The target is acyl carrier protein from Clostridium perfringens, and the binder is a nanobody.

Target sequence: MNKKEILVEVQNIFKKLGVDYEEFSVLTNNPELDSLMLMSIIVELEVTFDIEIPEEYLNEDFFLSLDNIVDNIFNIMNCQNNED

Starting nanobody, with both chains numbered sequentially from their first residue: QVQLQESGGGLVQPGGSLRLSCAASGDTSNVEAVGWYRQAPGHQRELVAVKIGESYIHYTESVKGRFTISRDNARKMVYLQMNSLKPEDTAVYYCNAVEYYSRGGGVVLEDYWGQGTQVTVSS

This is the structural model for those sequences.
């Protein structure tokens, strides 16, 4: 799965959860994002991409931008993807 | 079931410090996220700090560098250390916990809230 395909799926997750992804800086500084929404995003990412996000990736920069989320998912999938 | 009870609020002068405590009771083994929120009169409740797992910590911008969230799993405690307090920090502060577990091919997310503790910063 390439980064363009990952981006589309991440945007679909945000649309599903009602998160405004066009204002990405809003994700990390959005006062409307609460603990439950952040957990929901993490769960949806793991389910959608069939991954387990390692603890080392869940740091303050993980949600910094859509590009960071996509890059991190891409790297995790390449590390956990062994059938290509 | 998780029950949360905050303590440590009070009246403090600008520049002062307070440490809020949140005692959890019940089965906390599936609590993956903890947080602190605040609500001033006439305003919506806002996120102050959230901790997810061991490594993810996020603070709202207005408290970065002044507030520190921490969690002691053995004592079932969540803390908020508040330094360099400002009048703008005056609010009722709420503890929050989020449970996450798998059940029957799906995911269950549930949150729990304390009753709140008042913090007043006034000269």
């Amino acid at each position: 799965m390439n980064k363009k395909e990952i981006l589309v799926e991440v945007q679909n997750i945000f649309k599903k959860l009602g998160v405004d992804y066009e204002e990405f800086s809003v994700l990390t500084n959005n006062p409307e994002l609460d603990s439950l929404m952040l957990m929901s995003i993490i769960v949806e990412l793991e389910v959608t991409f069939d991954i387990e996000i390692p603890e080392e990736y869940l740091n303050e920069d993980f949600f910094l931008s859509l590009d960071n989320i996509v890059d991190n998912i891409f790297n995790i999938m390449n590390c956990q993807n062994n059938e290509d | 079931q998780v029950q949360l009870q905050e303590s440590g609020g009070g009246l403090v002068q600008p520049g002062g410090s307070l440490r809020l405590s949140c005692a959890a009771s019940g089965d906390t083994s599936n609590v993956e996220a903890v947080g602190w929120y605040r609500q001033a009169p006439g305003h919506q409740r806002e996120l102050v700090a959230v901790k997810i797992g061991e490594s993810y910590i996020h603070y709202t911008e207005s408290v970065k560098g002044r507030f520190t969230i921490s969690r002691d799993n053995a004592r079932k405690m969540v803390y908020l250390q508040m330094n360099s307090l400002k009048p703008e920090d005056t609010a009722v502060y709420y503890c929050n916990a989020v449970e996450y577990y798998s059940r029957g091919g799906g995911v269950v997310l549930e949150d729990y809230w304390g009753q709140g503790t008042q913090v007043t910063v006034s000269s």

Every structure and every binding effect described here comes from computer prediction, not from a laboratory measurement.

## L109H

L109 sits in CDR3, the nanobody's third binding loop, and packs against target residues L36, M39 and S40. This swap replaces its greasy side chain with histidine, which is more polar.

The variant is much less likely to bind, by the model, so L109 stays. The model doesn't settle on a reliable placement for the variant, so its new contacts can't be described. A likely reason is that histidine is a poor replacement for a hydrophobic side chain beside L36 and M39.

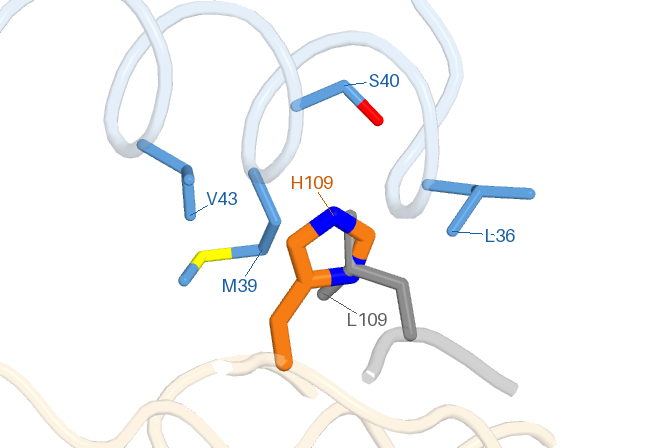
L109H in close-up, with the old side chain in gray, the new one in orange and target residues L36, M39, S40 and V43 in blue. In every panel, a dashed line is a polar contact in that particular model; the description keeps to bonds found in a majority of the models.

## I52T and G53A

Two neighbors in CDR2 change together. I52 packs on target L38, M39 and I42, a hydrophobic patch, while G53 makes only slight contact with target E55. Threonine is more polar than isoleucine, and alanine adds one small methyl group to the glycine position.

The pair is predicted to be strongly deleterious, and the best design so far is unchanged. Again there is no dependable predicted pose to read. Losing a hydrophobic side chain at 52 may well hurt, but the two swaps were made together, so the blame can't be divided.

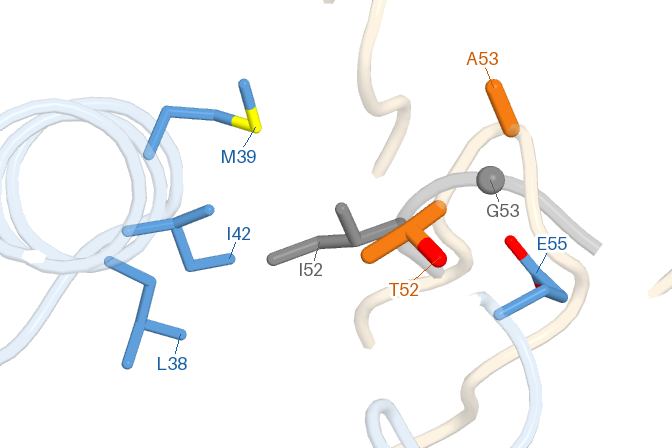
I52T and G53A laid onto the earlier design's pose, with target residues L38, M39, I42 and E55.

## V50T

V50, also in CDR2, packs on target S35. Threonine is close to valine in size but carries a hydroxyl group in place of a methyl.

This variant is a poorer predicted binder, and V50 is kept. Its pose is too uncertain to show what T50 would touch. Since the two side chains are so similar in size, the added polarity is the likelier problem.

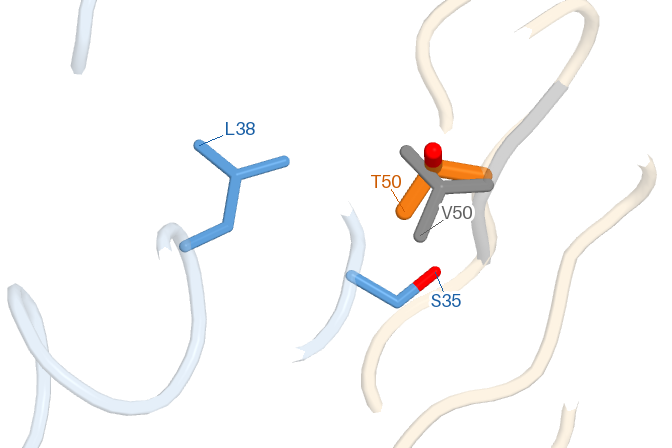
V50T laid onto the earlier design's pose, with target residues S35 and L38.

## Y56K and Y100I

Y56 in CDR2 packs on target L58, N59, E60 and F63, and its backbone hydrogen-bonds with the backbone of L58. Y100 in CDR3 packs on target M39 and V43. Here Y56 becomes lysine, long and positively charged, and Y100 becomes isoleucine, hydrophobic but not aromatic.

The model predicts a large loss of binding, and both tyrosines remain. No trustworthy pose emerges for the double variant. Lysine gives up the aromatic ring that faced L58 and F63, which may matter, but this test can't separate the two positions.

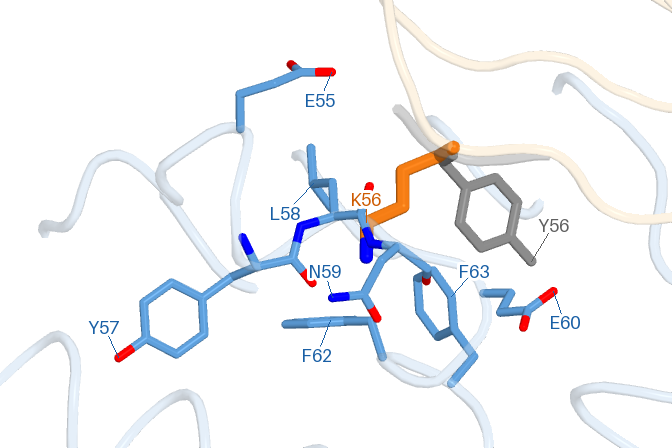
Y56K laid onto the earlier design's pose, with target residues E55, Y57, L58, N59, E60, F62 and F63.

## E32Q and Y56F

E32 in CDR1 packs on target M39. Glutamine keeps nearly the same size but removes the negative charge. At position 56, phenylalanine keeps tyrosine's ring and drops its hydroxyl; Y56 still has the contacts described above.

This variant is more likely to bind, by the model, and both swaps carry forward. Q32 still packs on M39. F56 keeps its earlier contacts, including the backbone hydrogen bond with L58, and adds packing on target L27 and L38. H58 also gains contact with L27. A purely hydrophobic ring plausibly suits these leucines, though the benefit belongs to the pair and can't be assigned to either swap.

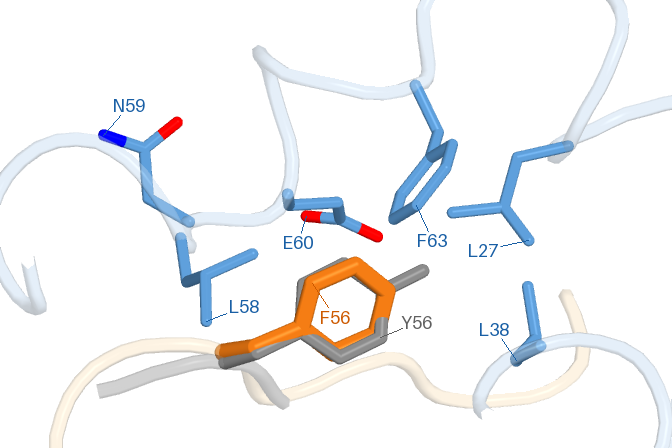
Y56F in close-up, with target residues L27, L38, L58, N59, E60 and F63.

## V107L

V107, in CDR3, makes only marginal contact with target V43. Leucine is a slightly larger hydrophobic side chain.

The swap is predicted to be neutral, and V107 is retained. L107 has no steady contact with the target, while elsewhere H58 picks up packing on E60 and D111 on L36. With so little contact at 107 to begin with, there may have been little to lose.

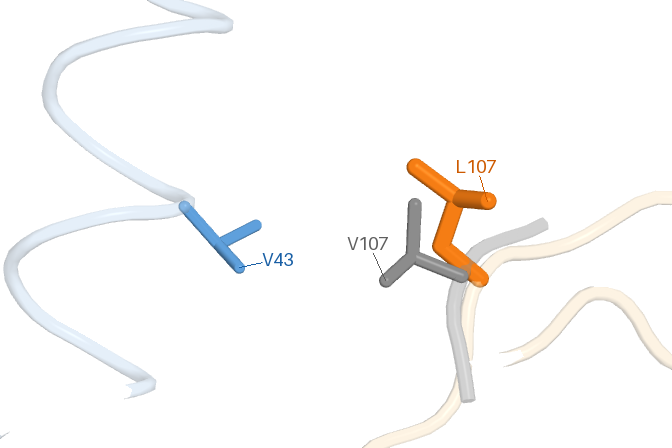
V107L in close-up, with target residue V43.

## L109F and D111P

L109 now packs on target M39, S40 and V43. D111, further along CDR3, only grazes L36. The variant puts a bulkier aromatic ring at 109 and a rigid proline at 111.

It is predicted to be very harmful, and neither swap is kept. The model gives no reliable pose for it. The larger ring or the stiffer backbone could be responsible, and the combined test doesn't say which.

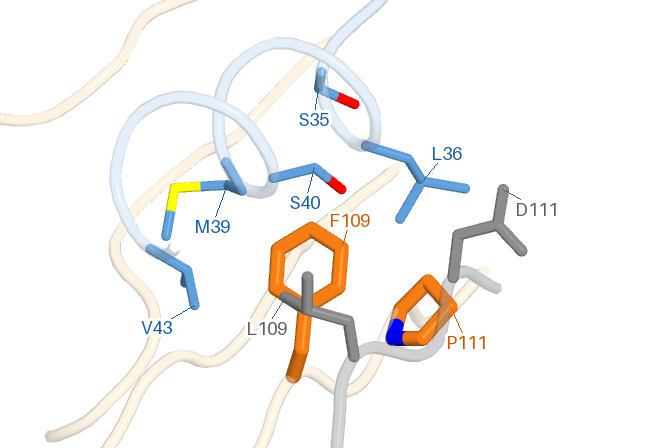
L109F and D111P in close-up, with target residues S35, L36, M39, S40 and V43.

## Q32F

Q32, brought in with Y56F, packs on target M39. Phenylalanine replaces its polar side chain with a large aromatic one.

The swap is predicted to weaken binding, so Q32 stays. F32 still packs on M39, and the contacts don't explain the loss. Proximity to a methionine is evidently not enough to make a big hydrophobic residue welcome here.

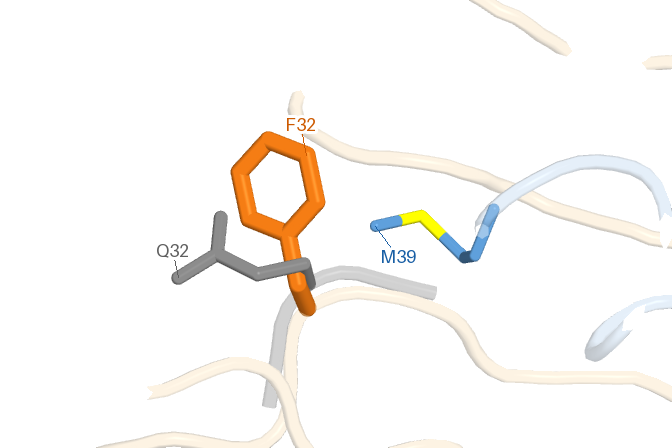
Q32F in close-up, with target residue M39.

## Y100R

Y100 packs on target M39 and V43. Arginine trades the aromatic ring for a long, positively charged side chain.

By the model, this is a better predicted binder, and R100 joins the best design so far. It keeps packing on both M39 and V43 and adds a salt bridge with target E46. The likely gain is that opposite charges now meet without giving up the hydrophobic contacts.

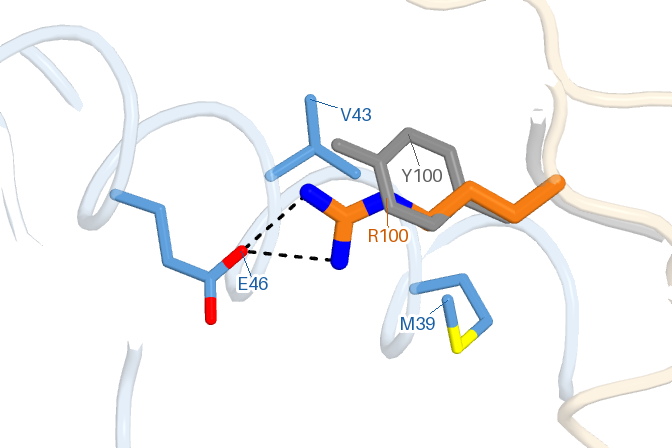
Y100R in close-up, with target residues M39, V43 and E46.

## D111Y

D111 barely reaches target L36. Tyrosine is much larger, aromatic and uncharged.

The variant is less likely to bind, by the model, and D111 is kept. Y111 does pack on L36, and E54 gains packing on E55. H58, meanwhile, gives up L27 for T28, where it packs and hydrogen-bonds to the backbone. On contacts alone this looks no worse, so the cause of the predicted loss remains unclear.

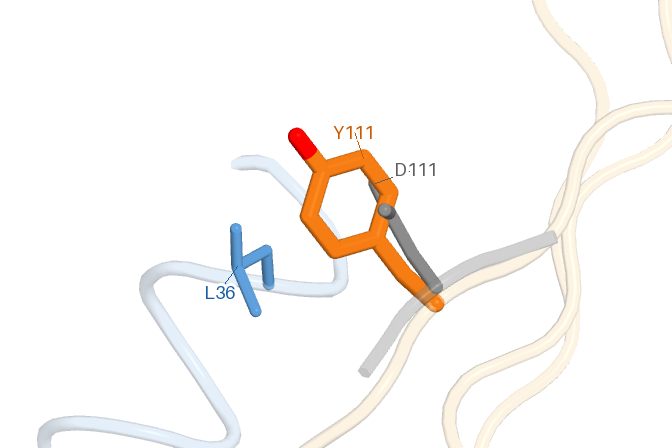
D111Y in close-up, with target residue L36.

## L109F

The phenylalanine swap at 109 returns, this time alone. L109 packs on target L36, M39, S40 and V43.

It is again predicted to be strongly deleterious, and L109 remains. F109 touches the same four residues, while nearby V98 loses its packing on M39. The bulkier ring may fit this site poorly. The result also shows that L109F is harmful in the model without D111P, though it leaves the effect of that proline unknown.

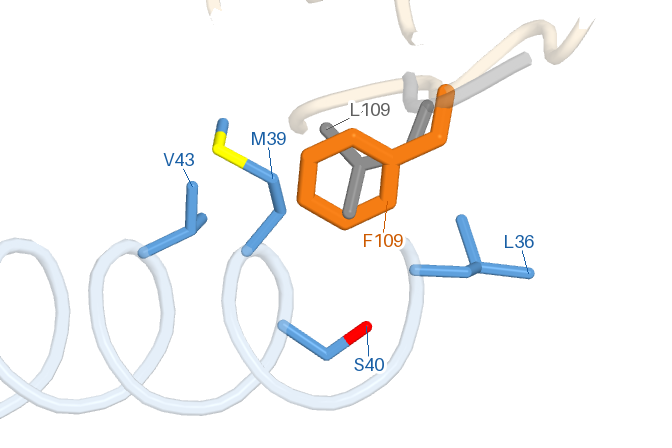
L109F in close-up, with target residues L36, M39, S40 and V43.

## H58R

H58 in CDR2 packs on target L27 and hydrogen-bonds to E60. Arginine is longer and positively charged.

This one is predicted to be harmless but no improvement, so H58 is kept. R58 turns to other partners: its side chain hydrogen-bonds to the backbone of T28, N30 and L33 and packs on T28. E54 also gains packing on E55. The new contacts probably offset the lost ones.

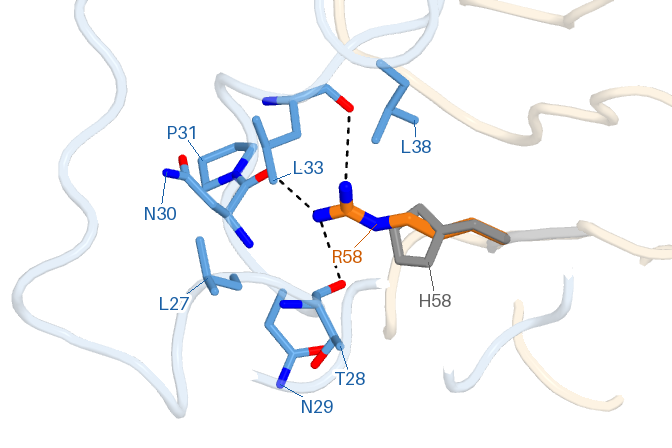
H58R in close-up, with target residues L27, T28, N29, N30, P31, L33 and L38.

## I52P and V98I

I52 packs on target M39 and I42, and V98 in CDR3 packs on S35, L36 and M39. Proline is compact and rigid; isoleucine is just one carbon larger than valine.

Together they are predicted to weaken binding severely, and both original residues stay. I98 keeps all of V98's contacts, but P52 packs only on L38, and F56 loses its backbone hydrogen bond with L58. The changes around P52 make it the stronger suspect, but V98I was never tested separately.

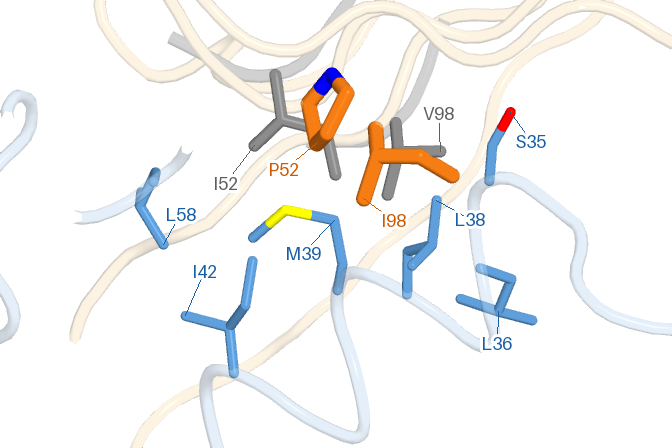
V98I and I52P in close-up, with target residues S35, L36, L38, M39, I42 and L58.

## G53R

G53 has no side chain and barely meets target E55. Arginine adds a long, positively charged one.

The swap is predicted to be beneficial, and R53 carries forward. It forms salt bridges with target E46 and E55, hydrogen-bonds to the backbone of I53 and packs on E55 and L58. E54 gains packing on E55, and S55 gains a hydrogen bond to it. Positive charge between two glutamates is a plausible source of the gain.

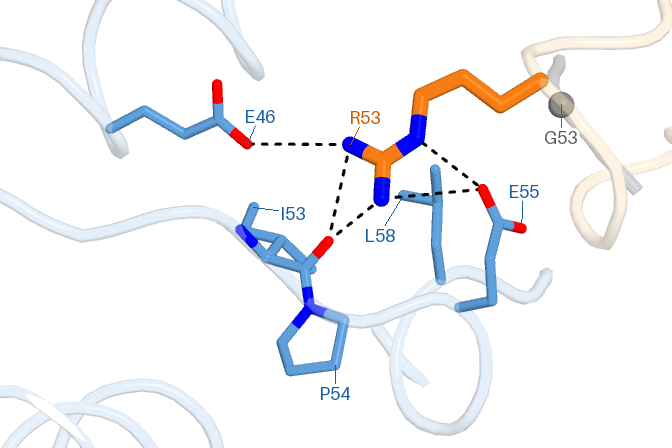
G53R in close-up, with target residues E46, I53, P54, E55 and L58.

## V107I

V107 packs on target V43. Isoleucine keeps the branched, hydrophobic character and adds one carbon.

The model sees essentially no change, and V107 stays. I107 packs on V43 just as valine did, so the extra carbon appears to bring nothing new.

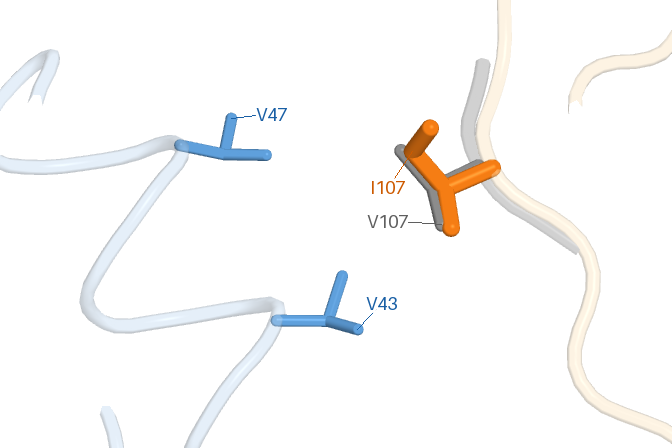
V107I in close-up, with target residues V43 and V47.

## H58R, now alongside R53

The same swap is repeated with R53 in place. H58 packs on target L27 and E60 and hydrogen-bonds to E60.

Predicted binding is once more about level, and H58 is retained. R58 leaves those partners, packing on T28 and hydrogen-bonding to its backbone. As before, one set of contacts seems to stand in for the other.

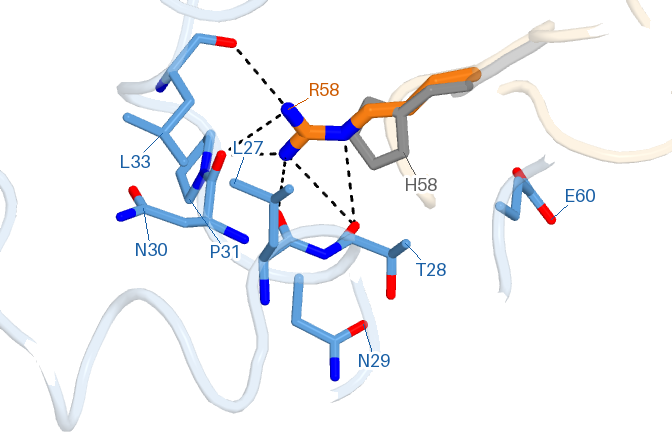
H58R in close-up, with target residues L27, T28, N29, N30, P31, L33 and E60.

## R53N

R53 holds the salt bridges to target E46 and E55, along with the contacts to I53 and L58. Asparagine is shorter and neutral.

This is a poorer predicted binder, so R53 stays. N53 packs only on E55. I52 loses contact with L38, and S55 loses its hydrogen bonds to E55. A side chain without charge can't form those salt bridges, which probably accounts for part of the loss.

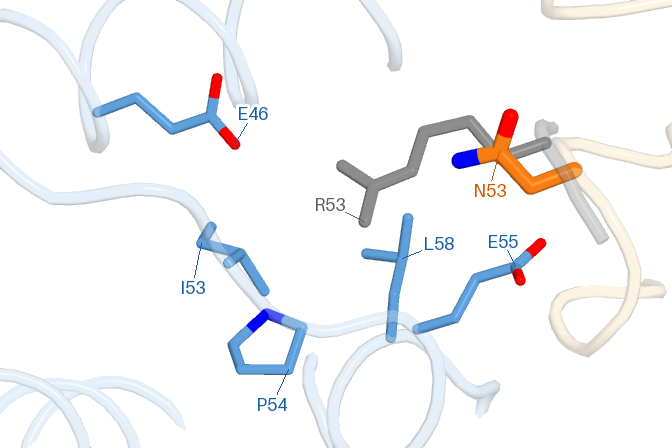
R53N in close-up, with target residues E46, I53, P54, E55 and L58.

## S55H

S55 in CDR2 packs on target E55 and hydrogen-bonds to it through both its backbone and its side chain. Histidine is larger and aromatic.

The swap is predicted to be neutral, and S55 is kept. H55 packs on E55 and N59 but makes none of the earlier hydrogen bonds, and H58 loses its packing on E60. Added packing on N59 may compensate, though the contacts don't settle it.

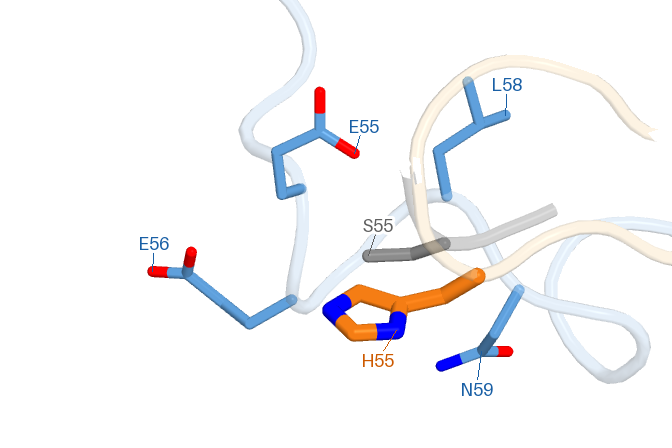
S55H in close-up, with target residues E55, E56, L58 and N59.

## The final design

The overall best is the variant that added G53R. It carries four swaps from the start, E32Q, Y56F, Y100R and G53R, and is much more likely to bind than the starting design, by the model.

Final nanobody sequence: QVQLQESGGGLVQPGGSLRLSCAASGDTSNVQAVGWYRQAPGHQRELVAVKIRESFIHYTESVKGRFTISRDNARKMVYLQMNSLKPEDTAVYYCNAVERYSRGGGVVLEDYWGQGTQVTVSS

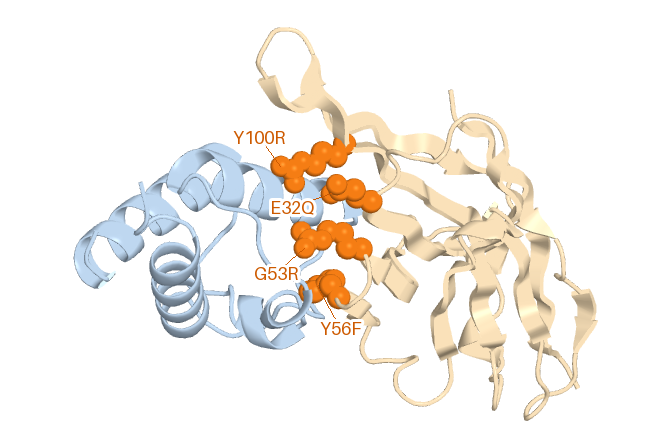
The whole final complex, with the target in pale blue, the binder in pale orange and the side chains that differ from the start as orange spheres.

## What this target wants from a binder

The predictions favor a hydrophobic core flanked by positive charge. Binder L109 is the clearest anchor: against target L36, M39, S40 and V43, both polar histidine and bulkier phenylalanine are predicted to be very costly. V50 also favors staying hydrophobic. I52 probably does too, although both of its tests included a second swap.

At position 56, phenylalanine suits the surface around target L27, L38, L58 and F63, but its gain came alongside E32Q, and the failure of lysine came alongside Y100I. At position 32, glutamine is favored over phenylalanine; its advantage over glutamate is not isolated.

Arginine at 53 and 100 is the best-supported charge lesson, since each was helpful as a single swap and each is modelled to reach target E46, with R53 also reaching E55. Replacing R53 with asparagine is predicted to give up ground.

Positions 55, 58 and 107 look tolerant of the swaps tried, so they offer room for change but no demonstrated gain. D111 is best left alone: tyrosine there is predicted to hurt despite touching L36. More contact, by itself, is not a reliable sign of a better binder.